The site on uL18, a protein of the bacterial large ribosomal subunit, poses a problem of mixed chemistry. A helical face sets valine and tyrosine among acidic, basic and polar side chains, and beside it runs a loop bearing lysines and exposed backbone. A binder must cover the nonpolar surface while compensating the polar groups for the water they lose. Here the binder is a nanobody, numbered sequentially along its chain, as is the target.

Target sequence: MKLNKNKNIIKLLNKKNLPILKVFRSLTNIYSQVIDDKGKVLVSSNSLKLKNVSKNDQAVYVGNDIAEKCLNKKIKQVVFDRGSFRYIGRIKTLADSARSKGLKI

Starting nanobody: QVQLQESGGGLVQPGGSLRLSCAASGSISSIILMGWYRQVPGKERELVATIFRDGTTYFADSARGRFTISRGNAKNTVYLQMNNLKPEDTAVYYCWSLSRSYGLRGTWGQGTQVTVSS

The predicted pose of the binder on its target:
């Protein structure tokens, strides 16, 4: 149980070397990056400049924004990497918002 | 500055429908998105639906399939069509917007009551 099974599963499933959408959240903000197979950040988005915005709206905004940036760079599909966060709450909201914008996850 | 005014709330029986309206005024050209939240007393406000300037929409799981969100011809009014209403949809519904005025700032309306009861 000492191995990080999420990382191993993500590498196994990402046989097409698709960019990886990484998501992080803190108590007050949410962050996202899309990273290529060499570790280069292709696009990013976060909630830091949002004022008077609930945590769920931050996730909706950041999901839409990262998807738009991806599509503008012709990145149509990514592999989602939630790290150790559960796929619920703000993490799920961000992913659902990105899908609604048209990014395949 | 953006100001939001909700309307269209009321009392409806289960299975019924209501259409909520949100009229925006002020610096409306700076609005990036508008949407709806709801709040049951004692609970946090819950996101219901969002519509972006480009027409992209987002729905919370509780609203997906039963609710639709649209923008009026004047583009400063947003509608929430709520169908097949259930008692658990009873809440105060708030319009909300995100605007570039004064840096990406959110603004709330005053709310409109929706009550679903036999």
């Amino acid at each position: 149980m000492k191995l990080n099974k999420n990382k191993n599963i993500i590498k196994l499933l990402n046989k097409k070397n698709l960019p990886i959408l990484k998501v992080f959240r803190s108590l007050t903000n949410i962050y996202s990056q899309v990273i290529d197979d060499k570790g280069k950040v292709l696009v990013s988005s976060n909630s830091l400049k949002l004022k008077n915005v609930s945590k769920n709206d931050q996730a909706v905004y950041v999901g839409n924004d990262i998807a738009e940036k991806c599509l503008n760079k012709k990145i149509k599909q990514v592999v989602f990497d939630r790290g150790s966060f559960r796929y619920i709450g703000r993490i799920k909201t961000l992913a659902d918002s990105a899908r609604s914008k048209g990014l395949k996850i | 500055q953006v100001q939001l005014q909700e309307s269209g709330g009321g009392l409806v029986q289960p299975g019924g429908s209501l259409r909520l309206s949100c009229a925006a005024s002020g610096s409306i050209s700076s609005i990036i998105l508008m949407g709806w939240y709801r709040q049951v007393p004692g609970k946090e406000r819950e996101l219901v639906a969002t519509i972006f300037r480009d027409g992209t929409t987002y729905f919370a799981d509780s609203a997906r399939g039963r609710f639709t969100i649209s923008r009026g011809n004047a583009k400063n009014t947003v509608y929430l069509q709520m169908n097949n209403l259930k008692p658990e949809d009873t809440a105060v519904y708030y319009c909300w917007s995100l605007s570039r005025s004064y840096g990406l700032r959110g603004t709330w309306g005053q709310g409109t009551q929706v009550t679903v009861s036999s």

All structures and binding effects are model predictions, and experiments might show something different. Each variant is made from the running best, initially the starting nanobody, and compared with it.

## Variant 1

The binder with L33Y, T56V and Y102D should bind about as avidly as the running best. In CDR1, L33 has no steady contact, whereas tyrosine packs against target Y61 and hydrogen-bonds to the backbone of target D57. In CDR2, valine keeps the contact of T56 with target S100 and adds K101. CDR3 position 102 only grazes target K51 either way. The added contacts bring no net gain, and the mutations are not kept.

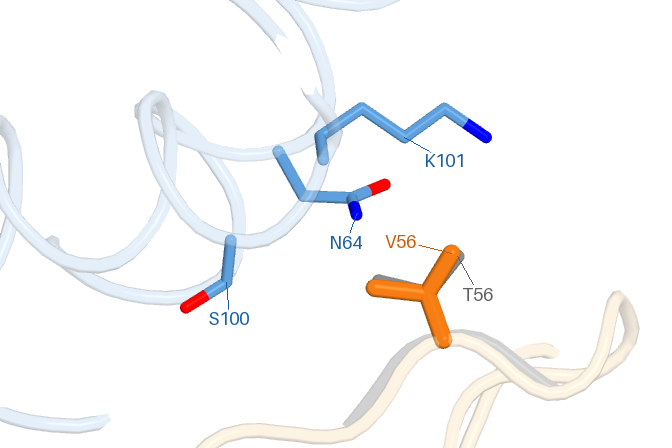
T56V beside target N64, S100 and K101, with the old side chain gray, the new one orange and target residues blue. The close-ups each come from a single predicted structure, whose polar contacts are dashed; only those that persist from model to model count as bonds in the text.

## Variant 2

In the presence of D54N, R105G and G106N, predicted binding appears diminished. Binder D54 in CDR2 forms a salt bridge with target K101, which neutral asparagine cannot reproduce. In CDR3, R105 packs against target K51, and the G106 backbone hydrogen-bonds to target K51 and N52. The variant has no reliable pose, and any of the mutations could be responsible.

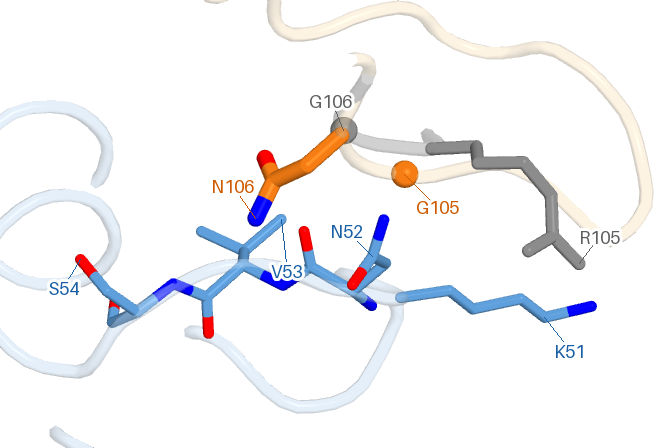
G106N and R105G, overlaid on the earlier pose, near target K51, N52, V53 and S54.

## Variant 3

Introducing L104Y is predicted to raise binding. Both leucine and tyrosine at this CDR3 position pack against target K49 and L50 and share a backbone hydrogen bond with K51. Since the partners are unchanged, the contacts alone do not explain the gain, though a broad ring may cover the leucine and the lysine's hydrocarbon stem better. L104Y joins the running best.

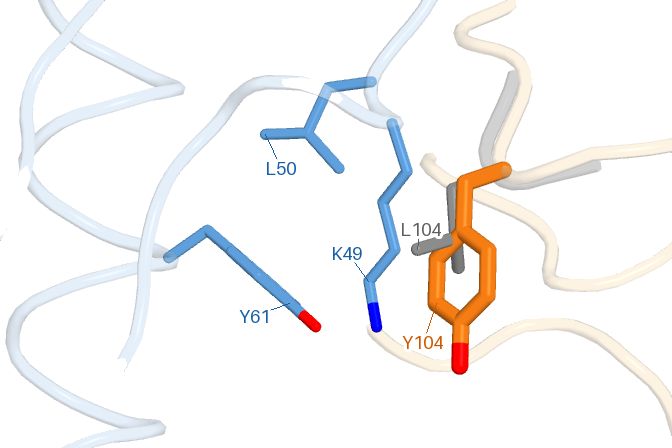
L104Y with target K49, L50 and Y61.

## Variant 4

The next mutation is G103D, and the computed outcome is a steep decline. Binder G103 in CDR3 lightly brushes target K49 and K51, so an acid looks complementary, yet the variant cannot be placed with confidence. Glycine permits backbone angles that other residues resist, and this version of the loop may depend on that freedom.

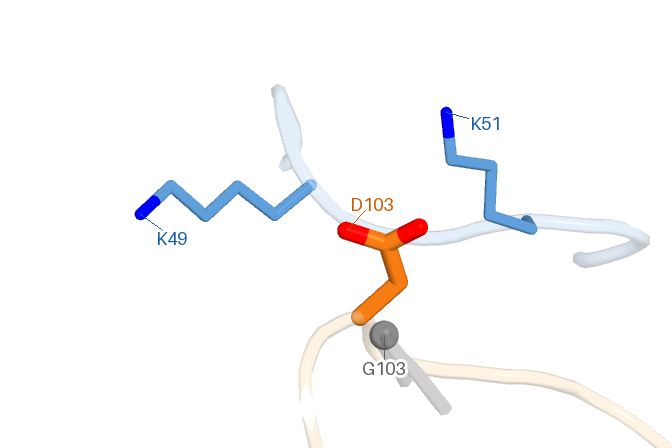
G103D near target K49 and K51.

## Variant 5

The binder with T50V, F52K and D54W should bind far less avidly than the running best. Binder T50 rests on target V60, F52 covers V60, Y61 and N64, and D54 pairs with K101. No dependable pose remains. These CDR2 mutations put a charge on a largely nonpolar patch and remove a salt bridge, but their effects cannot be separated.

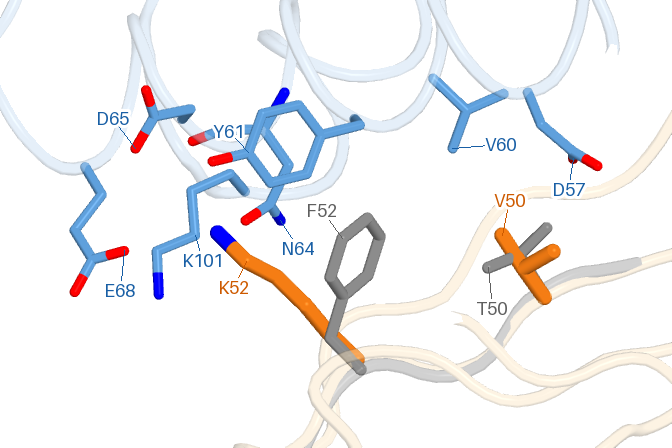
F52K and T50V, overlaid on the earlier pose, among target residues including V60, Y61, N64 and K101.

## Variant 6

With F52H alone, modelled binding appears greatly diminished, and the pose becomes uncertain. Histidine keeps a flat ring, but it is smaller and more polar than phenylalanine. The surface around target V60 and Y61 probably needs a substantial hydrophobic cover, which ring shape alone does not supply.

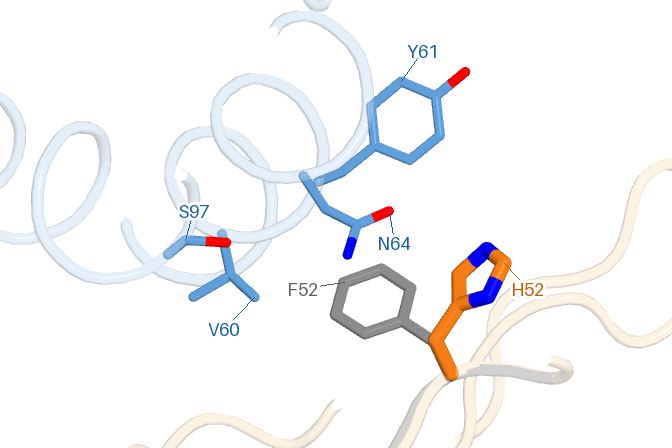
F52H, overlaid on the earlier pose, with target V60, Y61, N64 and S97.

## Variant 7

Introducing T56Y is expected to lower binding sharply. In the running best, binder T56 lies against target S100 and K101, while the tyrosine variant finds no convincing pose. Valine, close to threonine in size, was tolerated in variant 1 alongside other mutations, so the ring may simply be too large.

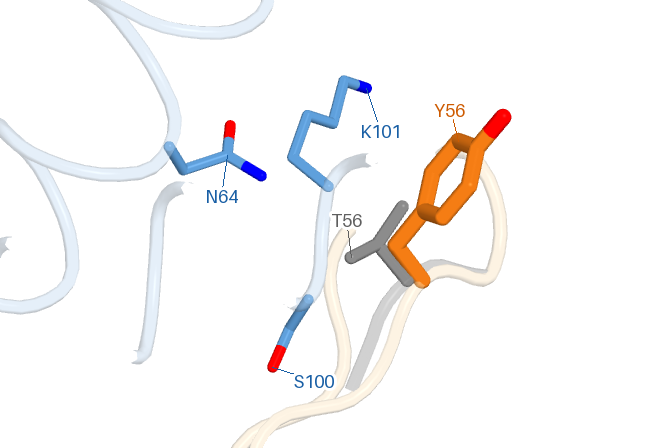
T56Y beside target N64, S100 and K101.

## Variant 8

The binder receives T57D, Y102F and G103A, and the predicted outcome is a large decline. The backbone of binder T57 in CDR2 hydrogen-bonds to target S100, while Y102 and G103 only skim the lysine-bearing loop. The new binding mode is unresolved. Losing glycine 103 is a feature shared with variant 4, but the other mutations may also contribute.

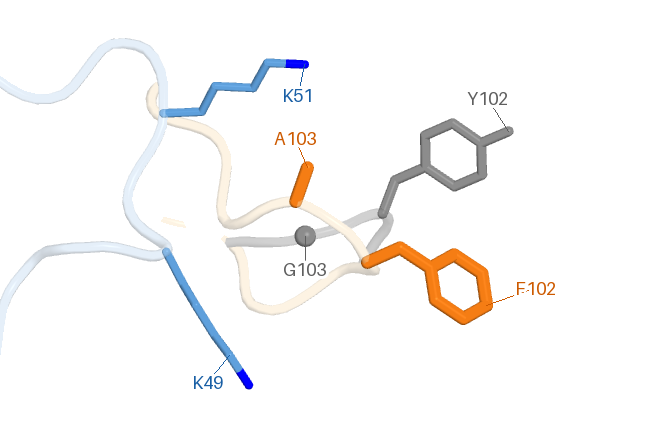
G103A and Y102F near target K49 and K51.

## Variant 9

The binder with F52T, Y58F and Y102S should bind less avidly than the running best, and it lacks a trustworthy pose. Binder Y58 in CDR2 ordinarily lies across target V60, T93, D96 and S97, a partly polar surface that may suit its hydroxyl. That hydroxyl disappears together with the F52 ring and the peripheral Y102 ring, leaving the cause open.

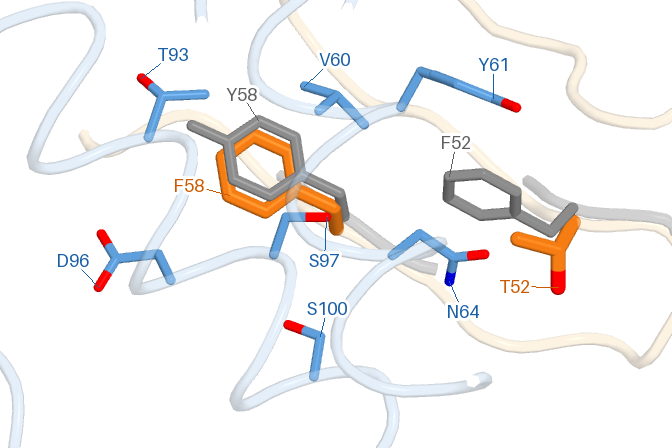
Y58F and F52T with target residues including V60, Y61, N64, T93, D96 and S97.

## Variant 10

In the presence of T107V, predicted binding appears essentially unaffected. Binder T107 in CDR3 has only a glancing contact with target N52, and valine has no steady partner. Exchanging a hydroxyl for a methyl group seems to matter little at this edge, and threonine stays.

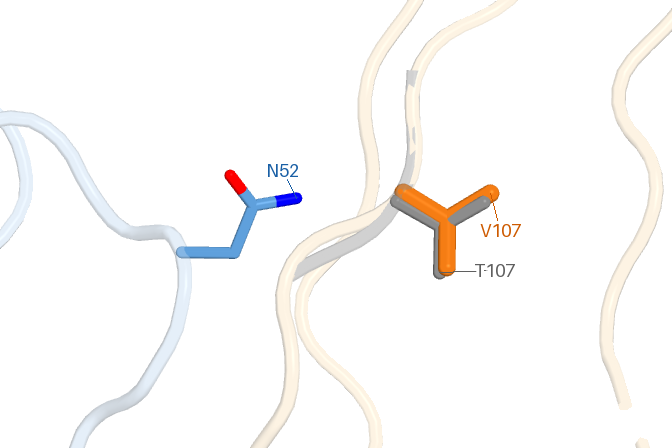
T107V near target N52.

## Variant 11

Introducing L98Y is predicted to lower binding substantially. Binder L98 in CDR3 packs against target L50 and Y61, between the loop and the helix. With tyrosine, no pose is well supported. A long, rigid ring with a polar tip may fit poorly where a compact aliphatic side chain sits.

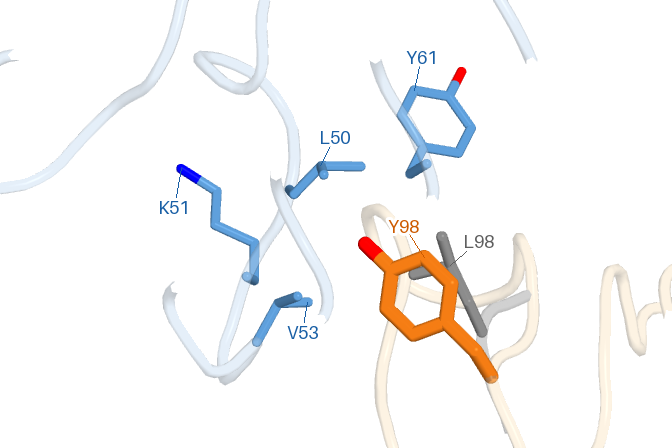
L98Y among target L50, K51, V53 and Y61.

## Variant 12

Now F52T is made alone, and the computed outcome is a severe decline, with no secure pose. Threonine is probably too short and polar to replace the phenyl ring over target V60, Y61 and N64, in keeping with the histidine result. This mutation could account for the loss in variant 9, although why that combination suffers less is unexplained.

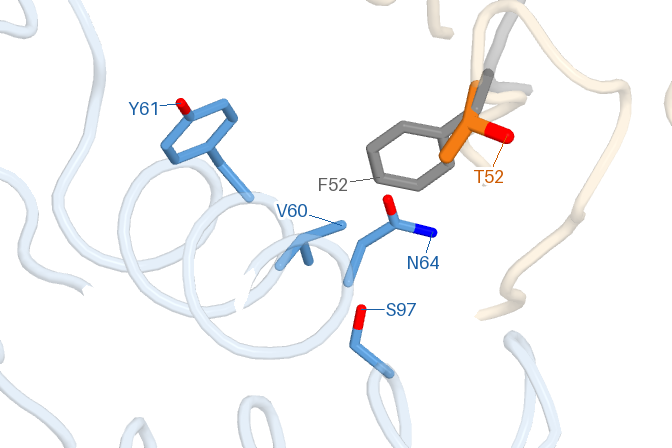
F52T, overlaid on the earlier pose, with target V60, Y61, N64 and S97.

## Variant 13

The binder with T56I should bind much less avidly than the running best. The packing of binder T56 on target S100 and K101 gives way to an uncertain pose. Isoleucine is only one carbon larger than valine, which suggests a tight size limit, though valine was tested only with other mutations and before L104Y.

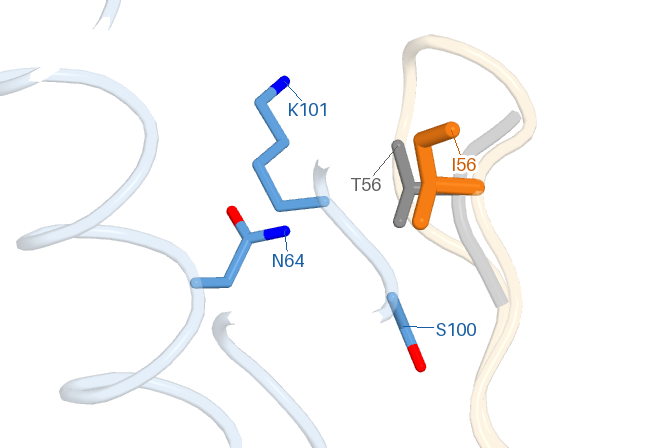
T56I beside target N64, S100 and K101.

## Variant 14

With L98D, modelled binding appears strongly diminished, and the binder cannot be positioned reliably. Aspartate branches much like leucine, but burying a carboxylate against target L50 and Y61 would cost it its hydration. Taken with L98Y, this suggests that both size and nonpolar character matter here.

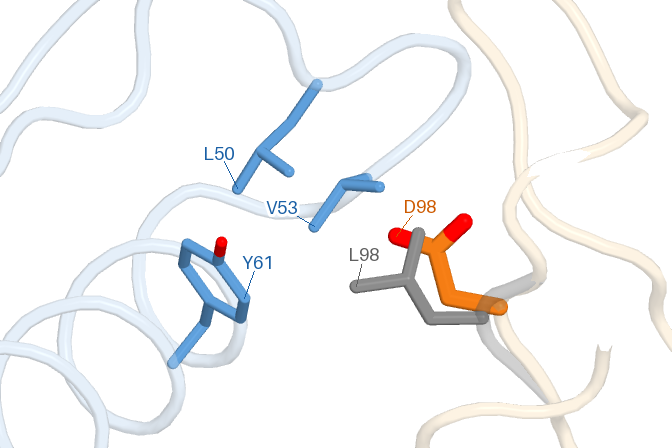
L98D, overlaid on the earlier pose, with target L50, V53 and Y61.

## Variant 15

Introducing L33M is expected to raise binding. Binder L33 makes no lasting contact, whereas methionine packs against target D57 and Y61. Its flexible, unbranched chain probably reaches surface that leucine misses. Tyrosine also reached these residues in variant 1, but companion mutations obscure its value. The running best now carries L33M and L104Y.

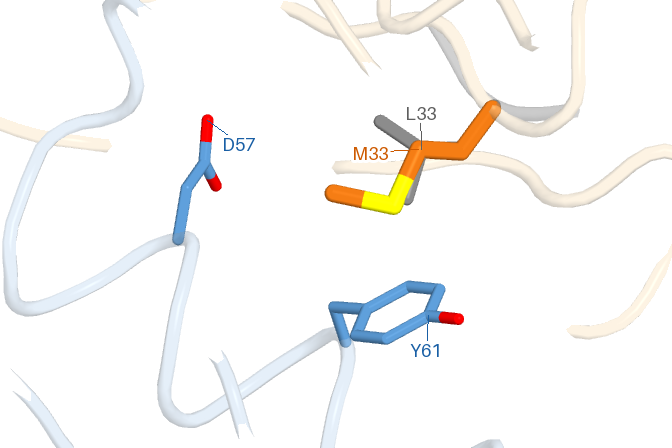
L33M with target D57 and Y61.

## Variant 16

A single mutation, R105G, is made, and the predicted outcome is a decline. Binder R105 lies close to the like charge of target K51, while glycine scarcely touches that lysine. Relieving the repulsion might seem helpful, so the charges do not explain the result. Arginine may provide useful bulk, or glycine may leave the loop too mobile.

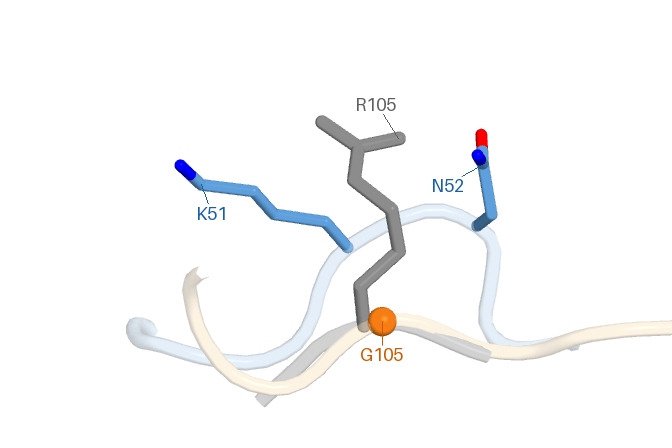
R105G near target K51 and N52.

## Variant 17

The binder with M33R, Y58S and W96T should bind far less avidly than the running best. Arginine trades the packing of M33 for a salt bridge with target D57. Serine, however, only brushes target S97 and S100 where Y58 covered a broad helical patch, and threonine loses the contacts of CDR3 residue W96 with target V53 and D57.

The hydrogen bond from binder framework residue Y37 to target S54 also goes, as does the packing of binder T50 on target V60. The new ion pair apparently cannot repay so much lost contact.

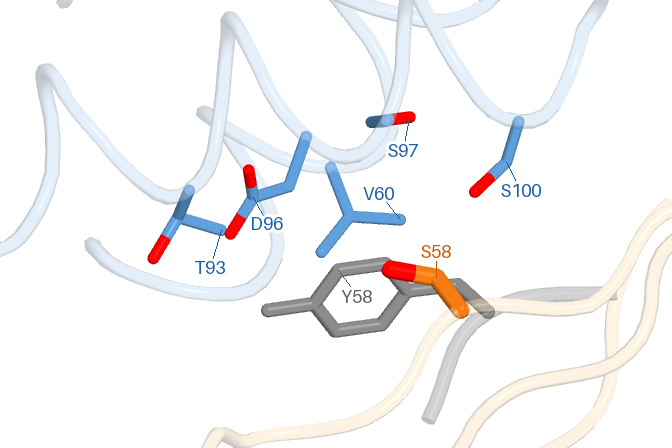
Y58S with target V60, T93, D96, S97 and S100.

## Variant 18

In the presence of G103D, now on the binder carrying L33M, predicted binding appears diminished. The loss is milder than in variant 4, and aspartate packs against target K51, which glycine only brushed. No salt bridge forms, however, so the loop may be giving up flexibility without an electrostatic return.

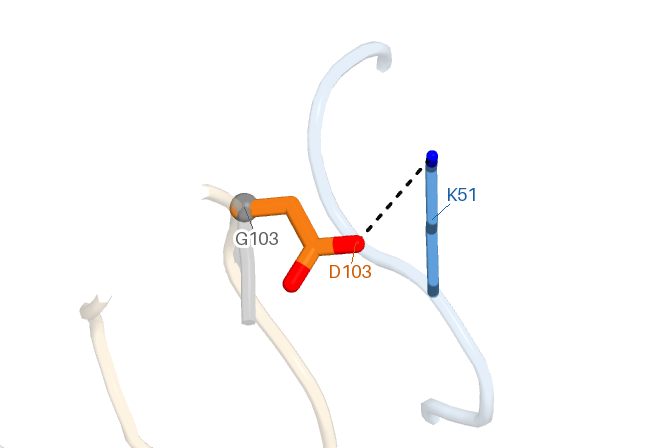
G103D beside target K51.

## Variant 19

Introducing T57D, G103D and G106Y together is predicted to raise binding. Binder D103 now forms a salt bridge with target K51. Y106 gives up glycine's backbone hydrogen bonds to target K51 and N52, but packs on V53 and hydrogen-bonds to S54, including its backbone, and to target D57. The binder's own D57 makes a backbone hydrogen bond to target S100, which T57 barely reaches in the running best.

Neighbouring contacts shift as well. Binder M33 exchanges target D57 for V60, binder L98 takes over target V53 from W96, and the salt bridge from binder framework residue D61 to target K92 is lost. Since G103D alone is unfavorable, its partners presumably create a setting that accommodates it, perhaps by repositioning CDR3. No mutation can take sole credit, and all three are kept.

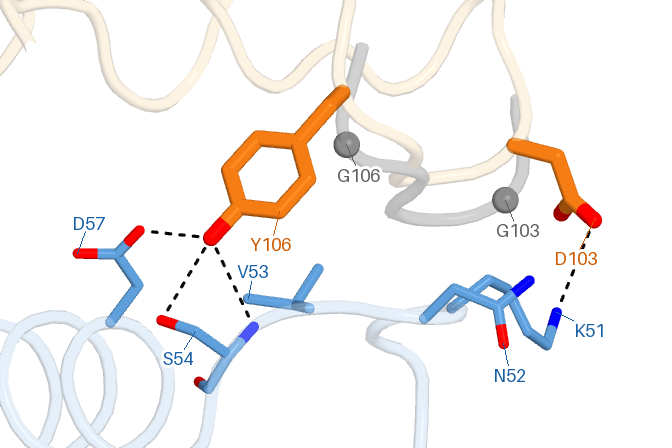
G106Y and G103D with target K51, N52, V53, S54 and D57.

## What the target asks of a binder

The best design overall carries L33M, T57D, G103D, L104Y and G106Y. It has a confidently modelled interface and is predicted to bind far better than the starting nanobody.

Final sequence: QVQLQESGGGLVQPGGSLRLSCAASGSISSIIMMGWYRQVPGKERELVATIFRDGTDYFADSARGRFTISRGNAKNTVYLQMNNLKPEDTAVYYCWSLSRSYDYRYTWGQGTQVTVSS

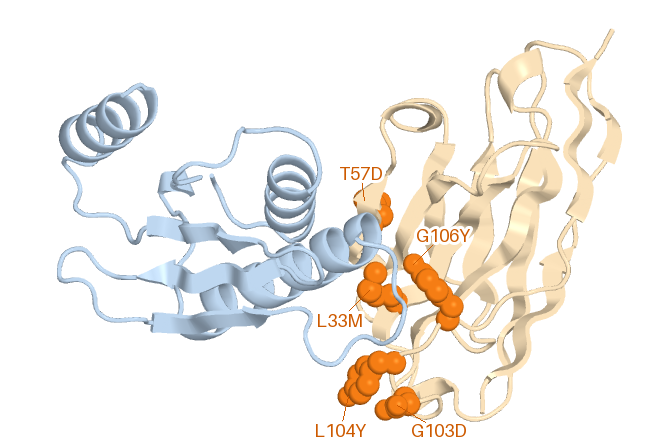
The final complex, with the target pale blue, the binder pale orange and side chains that differ from the start as orange spheres.

On the helical face, the predictions favor hydrophobic cover for target V60 and Y61, supplied by binder F52 and a flexible M33, with I32 and T50 alongside. Binder Y58 extends that cover toward target T93 and S97. Near target S100 and K101, the favored design keeps a small residue at 56 and the salt bridge from binder D54.

Along the target loop, the predictions favor tyrosine at binder 104 against K49 and L50, leucine at 98, and arginine over glycine at 105. Binder Y37 and Y106 offer hydrogen bonds to target S54 and D57, with binder W96 packing on the latter. Aspartate at 103 pairs with target K51, but is favored only in the company of T57D and G106Y.

The predictions argue against smaller, polar residues at binder 52, larger ones at 56, tyrosine or aspartate at 98, and trading broad aromatic contacts for an ion pair. They also caution against adding an acid merely because a target lysine is near, since the surrounding loop seems to decide whether the charges can pair.